A histidine in a loop, just past a helix that ends in phenylalanine and asparagine, is the landmark of this site on a bacterial XRE family transcriptional regulator. The binder is an antibody Fv. Every structure and outcome here comes from prediction, and nothing has been measured.

Target sequence: MAKCHISNTIRVLRFNHHEMTQQQLADLVGVTRQTIVAIENGKYSPSLELAFKISRVFNLGVEDIFSYTEEQEK

Starting binder: VH: QVQLVQSGAEVKKPGASVKVSCKGSGYDFKEFIIHWVRQAPGQRLEWIGEILPLKDLPRYNQKFKGRVTLTVDISASTAYMELSSLRSEDTAVYYCARNDGGGAPIHIWGQGTLVTVSS VL: DVVMTQSPLSLPVTPGEPASISCRSSQSLLLGGILTYLNWYLQKPGQSPQLLIYGASNRASGVPDRFSGSGSGTDFTLKISRVEAEDVGVYYCMQDLQRPYTFGQGTKVEIK

Folding the sequences together gives this model.
Amino acid sequence: MAKCHISNTIRVLRFNHHEMTQQQLADLVGVTRQTIVAIENGKYSPSLELAFKISRVFNLGVEDIFSYTEEQEK
Amino acid sequence: QVQLVQSGAEVKKPGASVKVSCKGSGYDFKEFIIHWVRQAPGQRLEWIGEILPLKDLPRYNQKFKGRVTLTVDISASTAYMELSSLRSEDTAVYYCARNDGGGAPIHIWGQGTLVTVSS
Amino acid sequence: DVVMTQSPLSLPVTPGEPASISCRSSQSLLLGGILTYLNWYLQKPGQSPQLLIYGASNRASGVPDRFSGSGSGTDFTLKISRVEAEDVGVYYCMQDLQRPYTFGQGTKVEIK
């Protein structure tokens, strides 16, 4: 499985937005809850389009929520 | 328990700056958005801005663009609001507030800080 | 900015009787057909505001069940089924869908 180099603060933001559930966020952006779970946990890097859709839910820019993490050699 | 405790009342002259502090206790400070809201005498509540300490990510009401700066000191569990170029119409009670862990927005409020701007 | 308009602005009440406060937003507060970003606060004399209702209809923790909220889209109502003396103060609706977050003018509830 490929490593995810994209980190995010989606869980914290959902919590601070009326405690939005993963299912509610998934419904808003047109994906499964499992996809949201995987993104939040760093198991899956979202497409650019999905990253924009998620960011628009919180009225933030993509880089306000998502960060690229450079990974050292294992 | 969860508390937000603000710094004391301030009296300032027009053109000066004020920095109000808001110390959070009883919770994980970095994960909760801190909002700043003011209320001039006899007026409605007015949202100034918010900051997510975890990301050091402020967002501002454009009405205050260029005059307000929101910062945090995570190690001190303290948020700060600095308002510059003060005018008499900035006389108000300034509140900090945070979202509640139960899903409620802007639920836990500080006691308020009266800022009086007079010449 | 989303304009929040309350009515009435002054509401004298008799204890034990119901009260109703209306709030209208200049644009829909419904996100994606799923979430409503309308909240109600009470500011008692000399105190910080306190949250009563969030998401149009959810009572905040510790808020008595005589308070209820309803509405959708742009039209919202706060009801107090039986007003008590401790309910006096200024009630505000507030939207937190779109920055800047905005409050209504307030409805002053007082015992007549």

Binder residues are labelled HC (heavy chain) or LC (light chain), and all others belong to the target. Numbering runs sequentially along each chain, not by an antibody scheme. Each step is compared with the incumbent, the best design so far.

Q: HC H107 in CDR-H3 has no stable target contact, while LC Y37 in CDR-L1 lies against H18, the landmark histidine. What does HC H107→D + LC Y37→L do?

A: Predicted affinity rises, and both mutations are kept. The leucine still meets H18, HC N99 gains a hydrogen bond to the F15 backbone, and LC L35 leaves M20. A smaller side chain may let the target loop settle, but neither mutation can be credited alone.

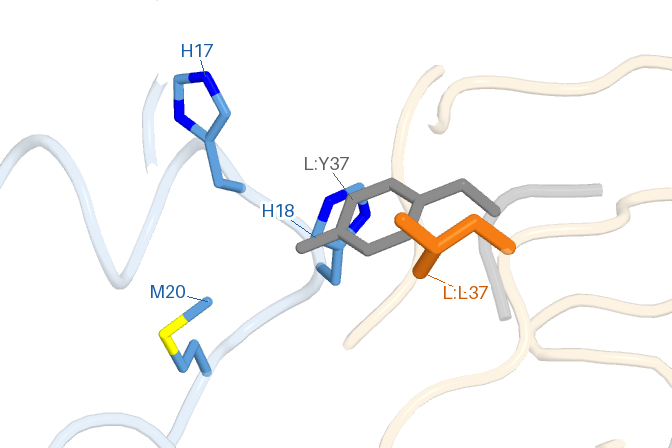
LC Y37→L, with the old side chain gray, the new one orange, and target H17, H18 and M20 blue. These views use one predicted model apiece and draw its polar contacts as dashes; the discussion ignores those that don't recur across predictions.

Q: LC L31 in CDR-L1 rests on L28 of a target helix. How does LC L31→W fare?

A: It scores below the incumbent. Tryptophan reaches M20 and V57 as well as L28, but hydrogen bonds to the F15 and F58 backbones disappear. Its bulk probably displaces the neighboring loops.

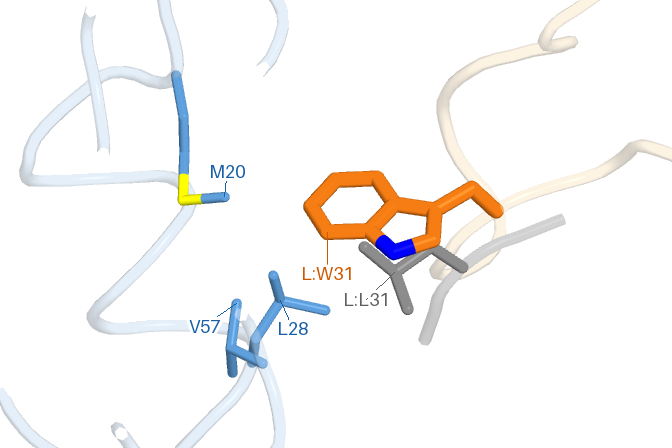
LC L31→W beside target M20, L28 and V57.

Q: HC I33 in CDR-H1 touches N16 and hydrogen-bonds to it through its backbone. HC P105 in CDR-H3 currently has no lasting contact. What follows from HC I33→F + HC P105→G?

A: Predicted binding is much weaker. Phenylalanine keeps the N16 contacts and adds L13, the glycine grazes H18, and HC N99 shifts its hydrogen bond from F15 to N16. Crowding or a looser loop could be responsible.

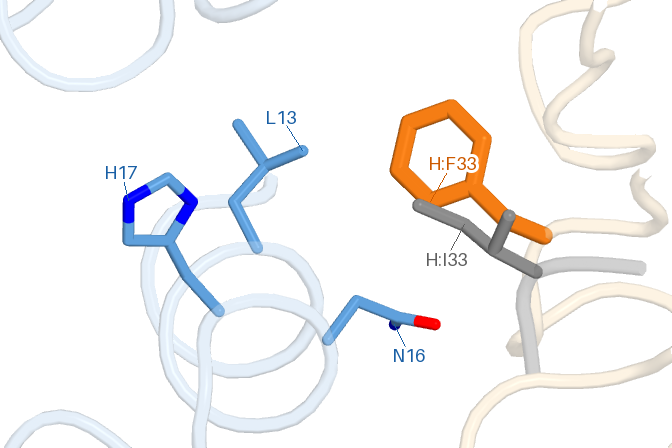
HC I33→F with target L13, N16 and H17.

Q: HC E31 in CDR-H1 forms a salt bridge with R11, touches V12 and makes a backbone hydrogen bond to N16. HC N99 in CDR-H3 bonds to the F15 backbone. What about HC E31→W + HC N99→A?

A: Predicted affinity falls sharply. The binder cannot be placed reliably, so its new contacts are unknown. Losing a charge pair and a hydrogen-bonding side chain together is a plausible cause.

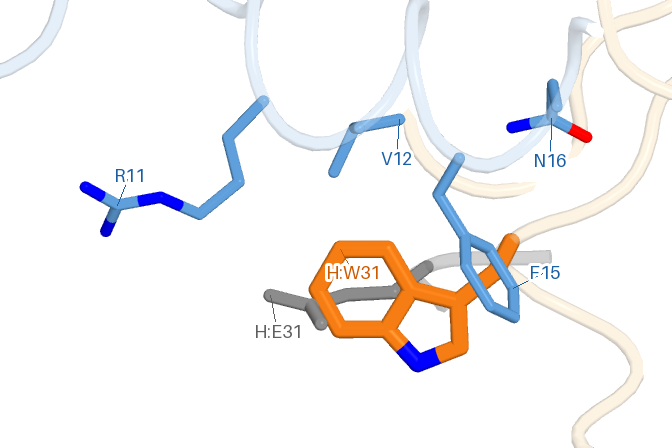
HC E31→W near target R11, V12, F15 and N16.

Q: What happens with HC I33→F alone, replacing the isoleucine that sits against N16?

A: It is predicted to impair binding severely. The ring again reaches L13 and N16, while HC L52 loses V12 and HC R59 loses L60. Those losses are absent from the earlier pair, so the shared problem may simply be a ring too large for this spot.

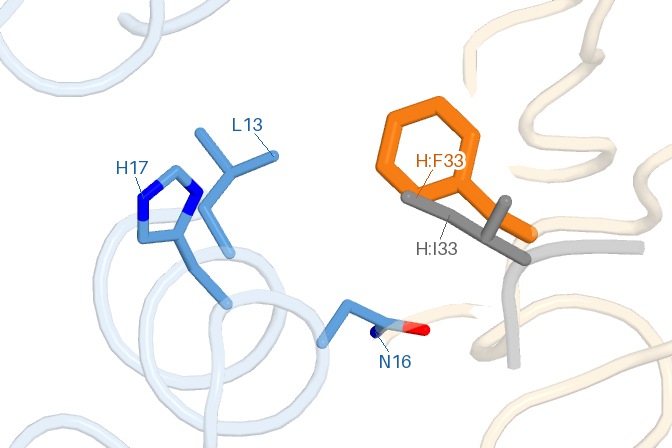
HC I33→F among target L13, N16 and H17.

Q: HC N99 offers its polar side chain to the F15 backbone. How does HC N99→V compare?

A: This design is predicted to bind more tightly and becomes the incumbent. Valine gives up the hydrogen bond and nestles against N16. A compact nonpolar group may be cheaper to bury here than an amide.

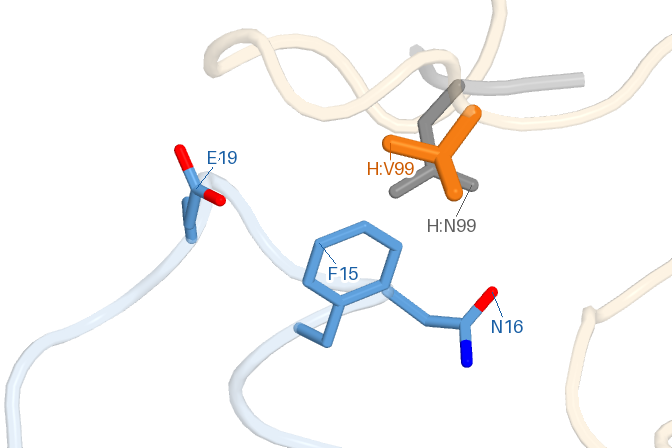
HC N99→V with target F15, N16 and E19.

Q: HC V99 now touches N16, and LC L37 touches H18. Where does HC V99→L + LC L37→Y lead?

A: Predicted binding is weaker. The restored tyrosine meets H18, but HC L99 finds no stable contact. Leucine may fit less well than valine, although the tyrosine could share the blame.

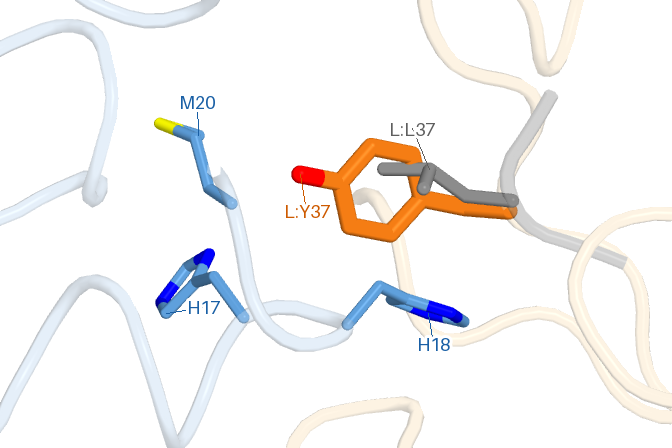
LC L37→Y beside target H17, H18 and M20.

Q: HC G103 in CDR-H3 brushes H18 and E19, and LC Q98 in CDR-L3 only just reaches N59. What comes of HC G103→S + LC Q98→Y?

A: The pair scores below the incumbent. Both new residues make the same marginal contacts, which leaves the drop unexplained.

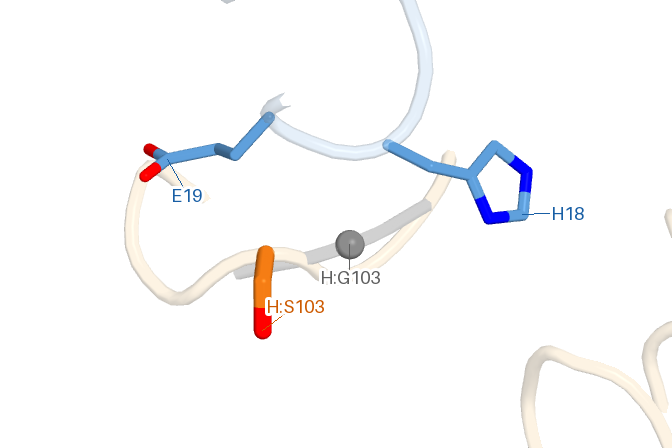
HC G103→S near target H18 and E19.

Q: In CDR-H3, HC G102 skims E19, and HC G103 skims both H18 and E19. What is the effect of HC G102→R + HC G103→L?

A: Predicted affinity falls steeply. Both residues make backbone hydrogen bonds to E19, and the arginine lies against it without forming a salt bridge. The loop may need conformations that glycine adopts most easily.

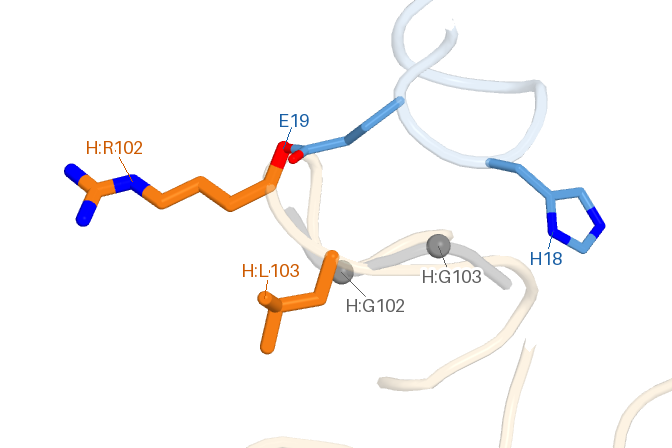
HC G102→R + HC G103→L with target H18 and E19.

Q: LC G32 in CDR-L1 lightly touches L28, while LC D96 in CDR-L3 presses against H18 and hydrogen-bonds to it. How does LC G32→D + LC D96→S do?

A: It is predicted to bind far more weakly, with no dependable arrangement of the complex. Serine may be too short to hold H18, and a new charge beside nonpolar L28 could also be costly.

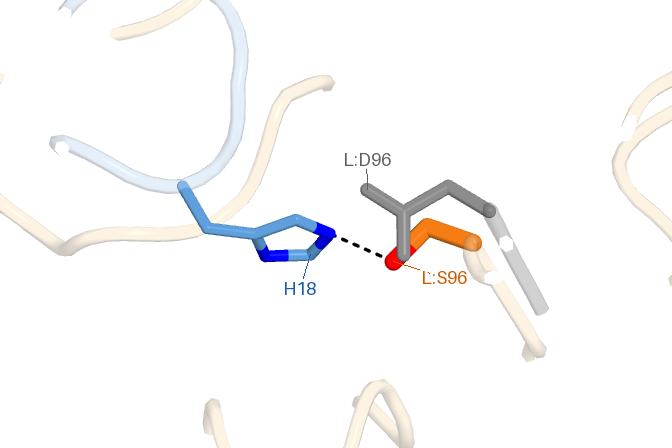
LC D96→S beside target H18.

Q: LC L37 and LC D96 both contact H18, the latter with a hydrogen bond. What does LC L37→Y + LC D96→N bring?

A: Predicted binding is much weaker. Tyrosine touches H18, asparagine keeps only the hydrogen bond, and HC F32 loses F15. The other pair containing LC L37→Y costs less, which suggests that the aspartate's charge matters.

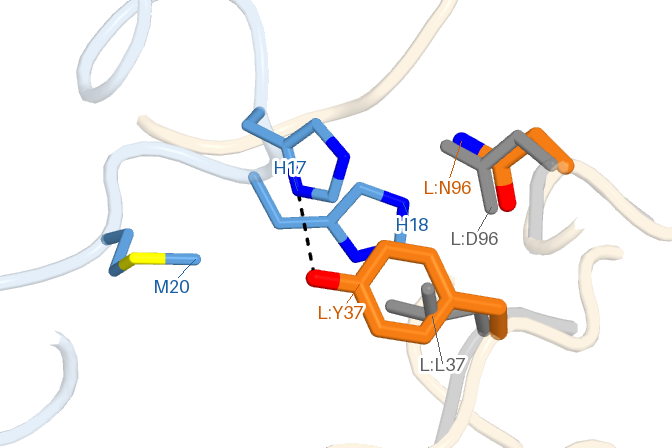
LC L37→Y + LC D96→N with target H17, H18 and M20.

Q: HC G103 lies at the edge of H18 and E19, and LC L97 in CDR-L3 bonds to N59 through its backbone. What about HC G103→Q + LC L97→S?

A: This step is predicted to impair binding. Serine preserves the backbone bond, while glutamine makes no consistent contact. Loss of the glycine may again contribute.

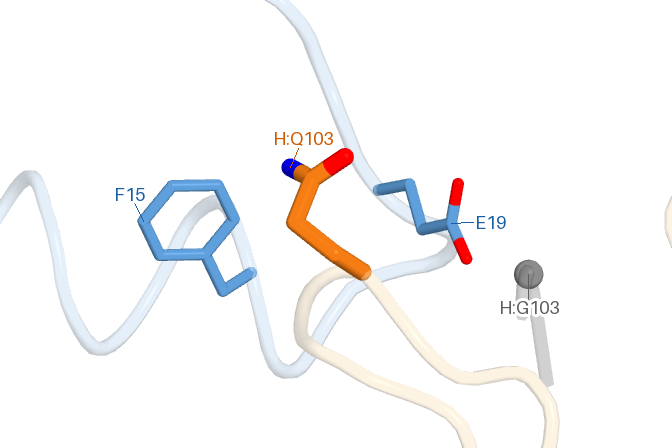
HC G103→Q near target F15 and E19, with the old binder overlaid on the new pose.

Q: HC L52 in CDR-H2 leans on V12, and LC D96 holds H18. What results from HC L52→W + LC D96→H?

A: The design scores far below the incumbent, and its placement is uncertain. Tryptophan may crowd the helix, while histidine removes the acidic partner of H18.

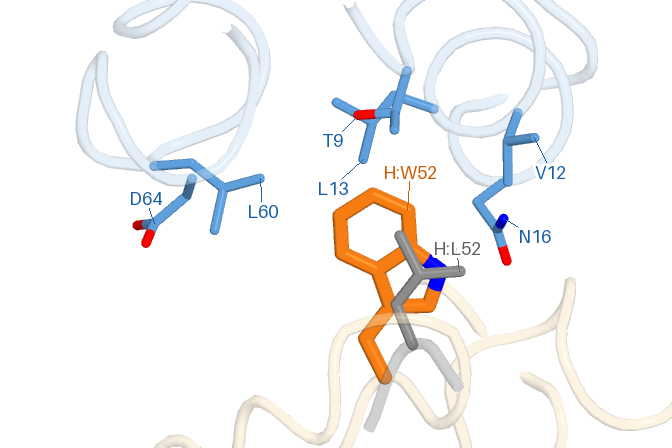
HC L52→W among target T9, V12, L13, N16, L60 and D64.

Q: In the incumbent's CDR-H3, HC G101 grazes F15 and E19, and HC P105 rests on H18. How does HC G101→D + HC P105→G fare?

A: It is predicted to improve binding, and both mutations are carried forward. The aspartate only brushes F15, and the glycine H18. Nearby, however, HC G103 and HC A104 gain backbone hydrogen bonds to E19 and H18 respectively. HC K55 also reaches D64, while LC L37 leaves H18. Removing proline may free the loop to align with the target, though neither mutation is tested alone.

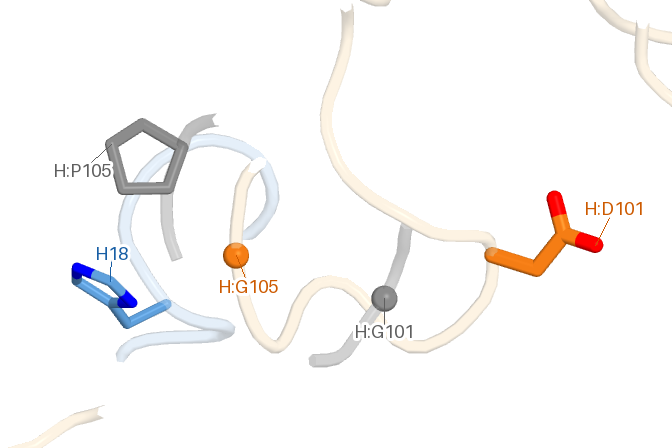
HC G101→D + HC P105→G near target H18, with the old binder overlaid on the new pose.

Q: HC V99 sits against F15 and N16, and HC G103 pairs backbone to backbone with H18 and E19. What does HC V99→Q + HC G103→W do?

A: Predicted affinity falls a long way, and no trustworthy pose emerges. A longer polar residue and a bulky ring probably disrupt the close fit, in unknown shares.

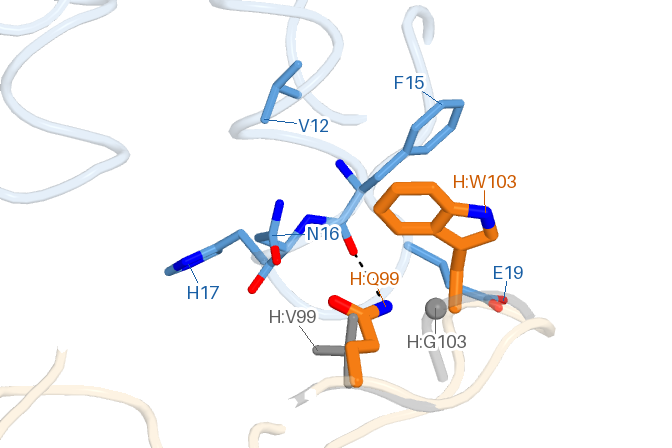
HC V99→Q + HC G103→W with target V12, F15, N16, H17 and E19.

The best design carries HC N99→V + HC G101→D + HC P105→G + HC H107→D + LC Y37→L, and its predicted binding is much stronger than that of the start.

Final binder: VH: QVQLVQSGAEVKKPGASVKVSCKGSGYDFKEFIIHWVRQAPGQRLEWIGEILPLKDLPRYNQKFKGRVTLTVDISASTAYMELSSLRSEDTAVYYCARVDDGGAGIDIWGQGTLVTVSS VL: DVVMTQSPLSLPVTPGEPASISCRSSQSLLLGGILTLLNWYLQKPGQSPQLLIYGASNRASGVPDRFSGSGSGTDFTLKISRVEAEDVGVYYCMQDLQRPYTFGQGTKVEIK

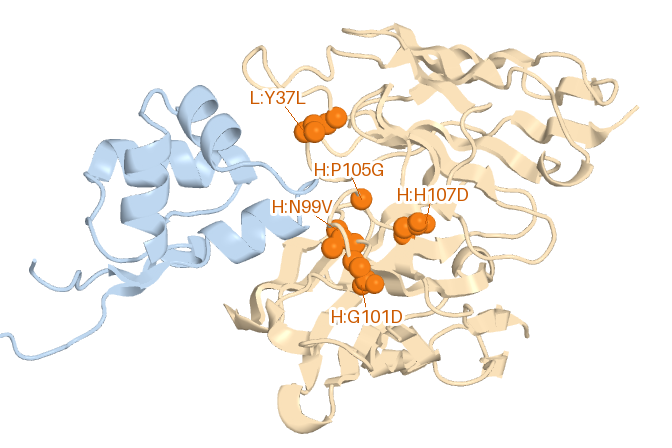
The whole final complex, with the target pale blue, the binder pale orange, and side chains that differ from the start as orange spheres.

The predictions favor a binder that fits closely around the target stretch from F15 to E19. That means isoleucine at HC 33 against N16, compact nonpolar valine at HC 99 against F15 and N16, aspartate at LC 96 for H18, and glycine at HC 103 in a loop that hydrogen-bonds through its backbone. The first two preferences rest on single mutations, while the others are inferred from pairs.

Around this center, the favored design keeps salt bridges from HC E31 to R11 and from HC R59 to D64, aliphatic LC L31 and LC I34 on L28, and CDR-L3 hydrogen bonds to F58 and N59. The predictions argue against large aromatics at HC 33 and LC 31 and, less directly, against replacing LC D96 or HC G103. Touching more of the target does not by itself strengthen predicted binding.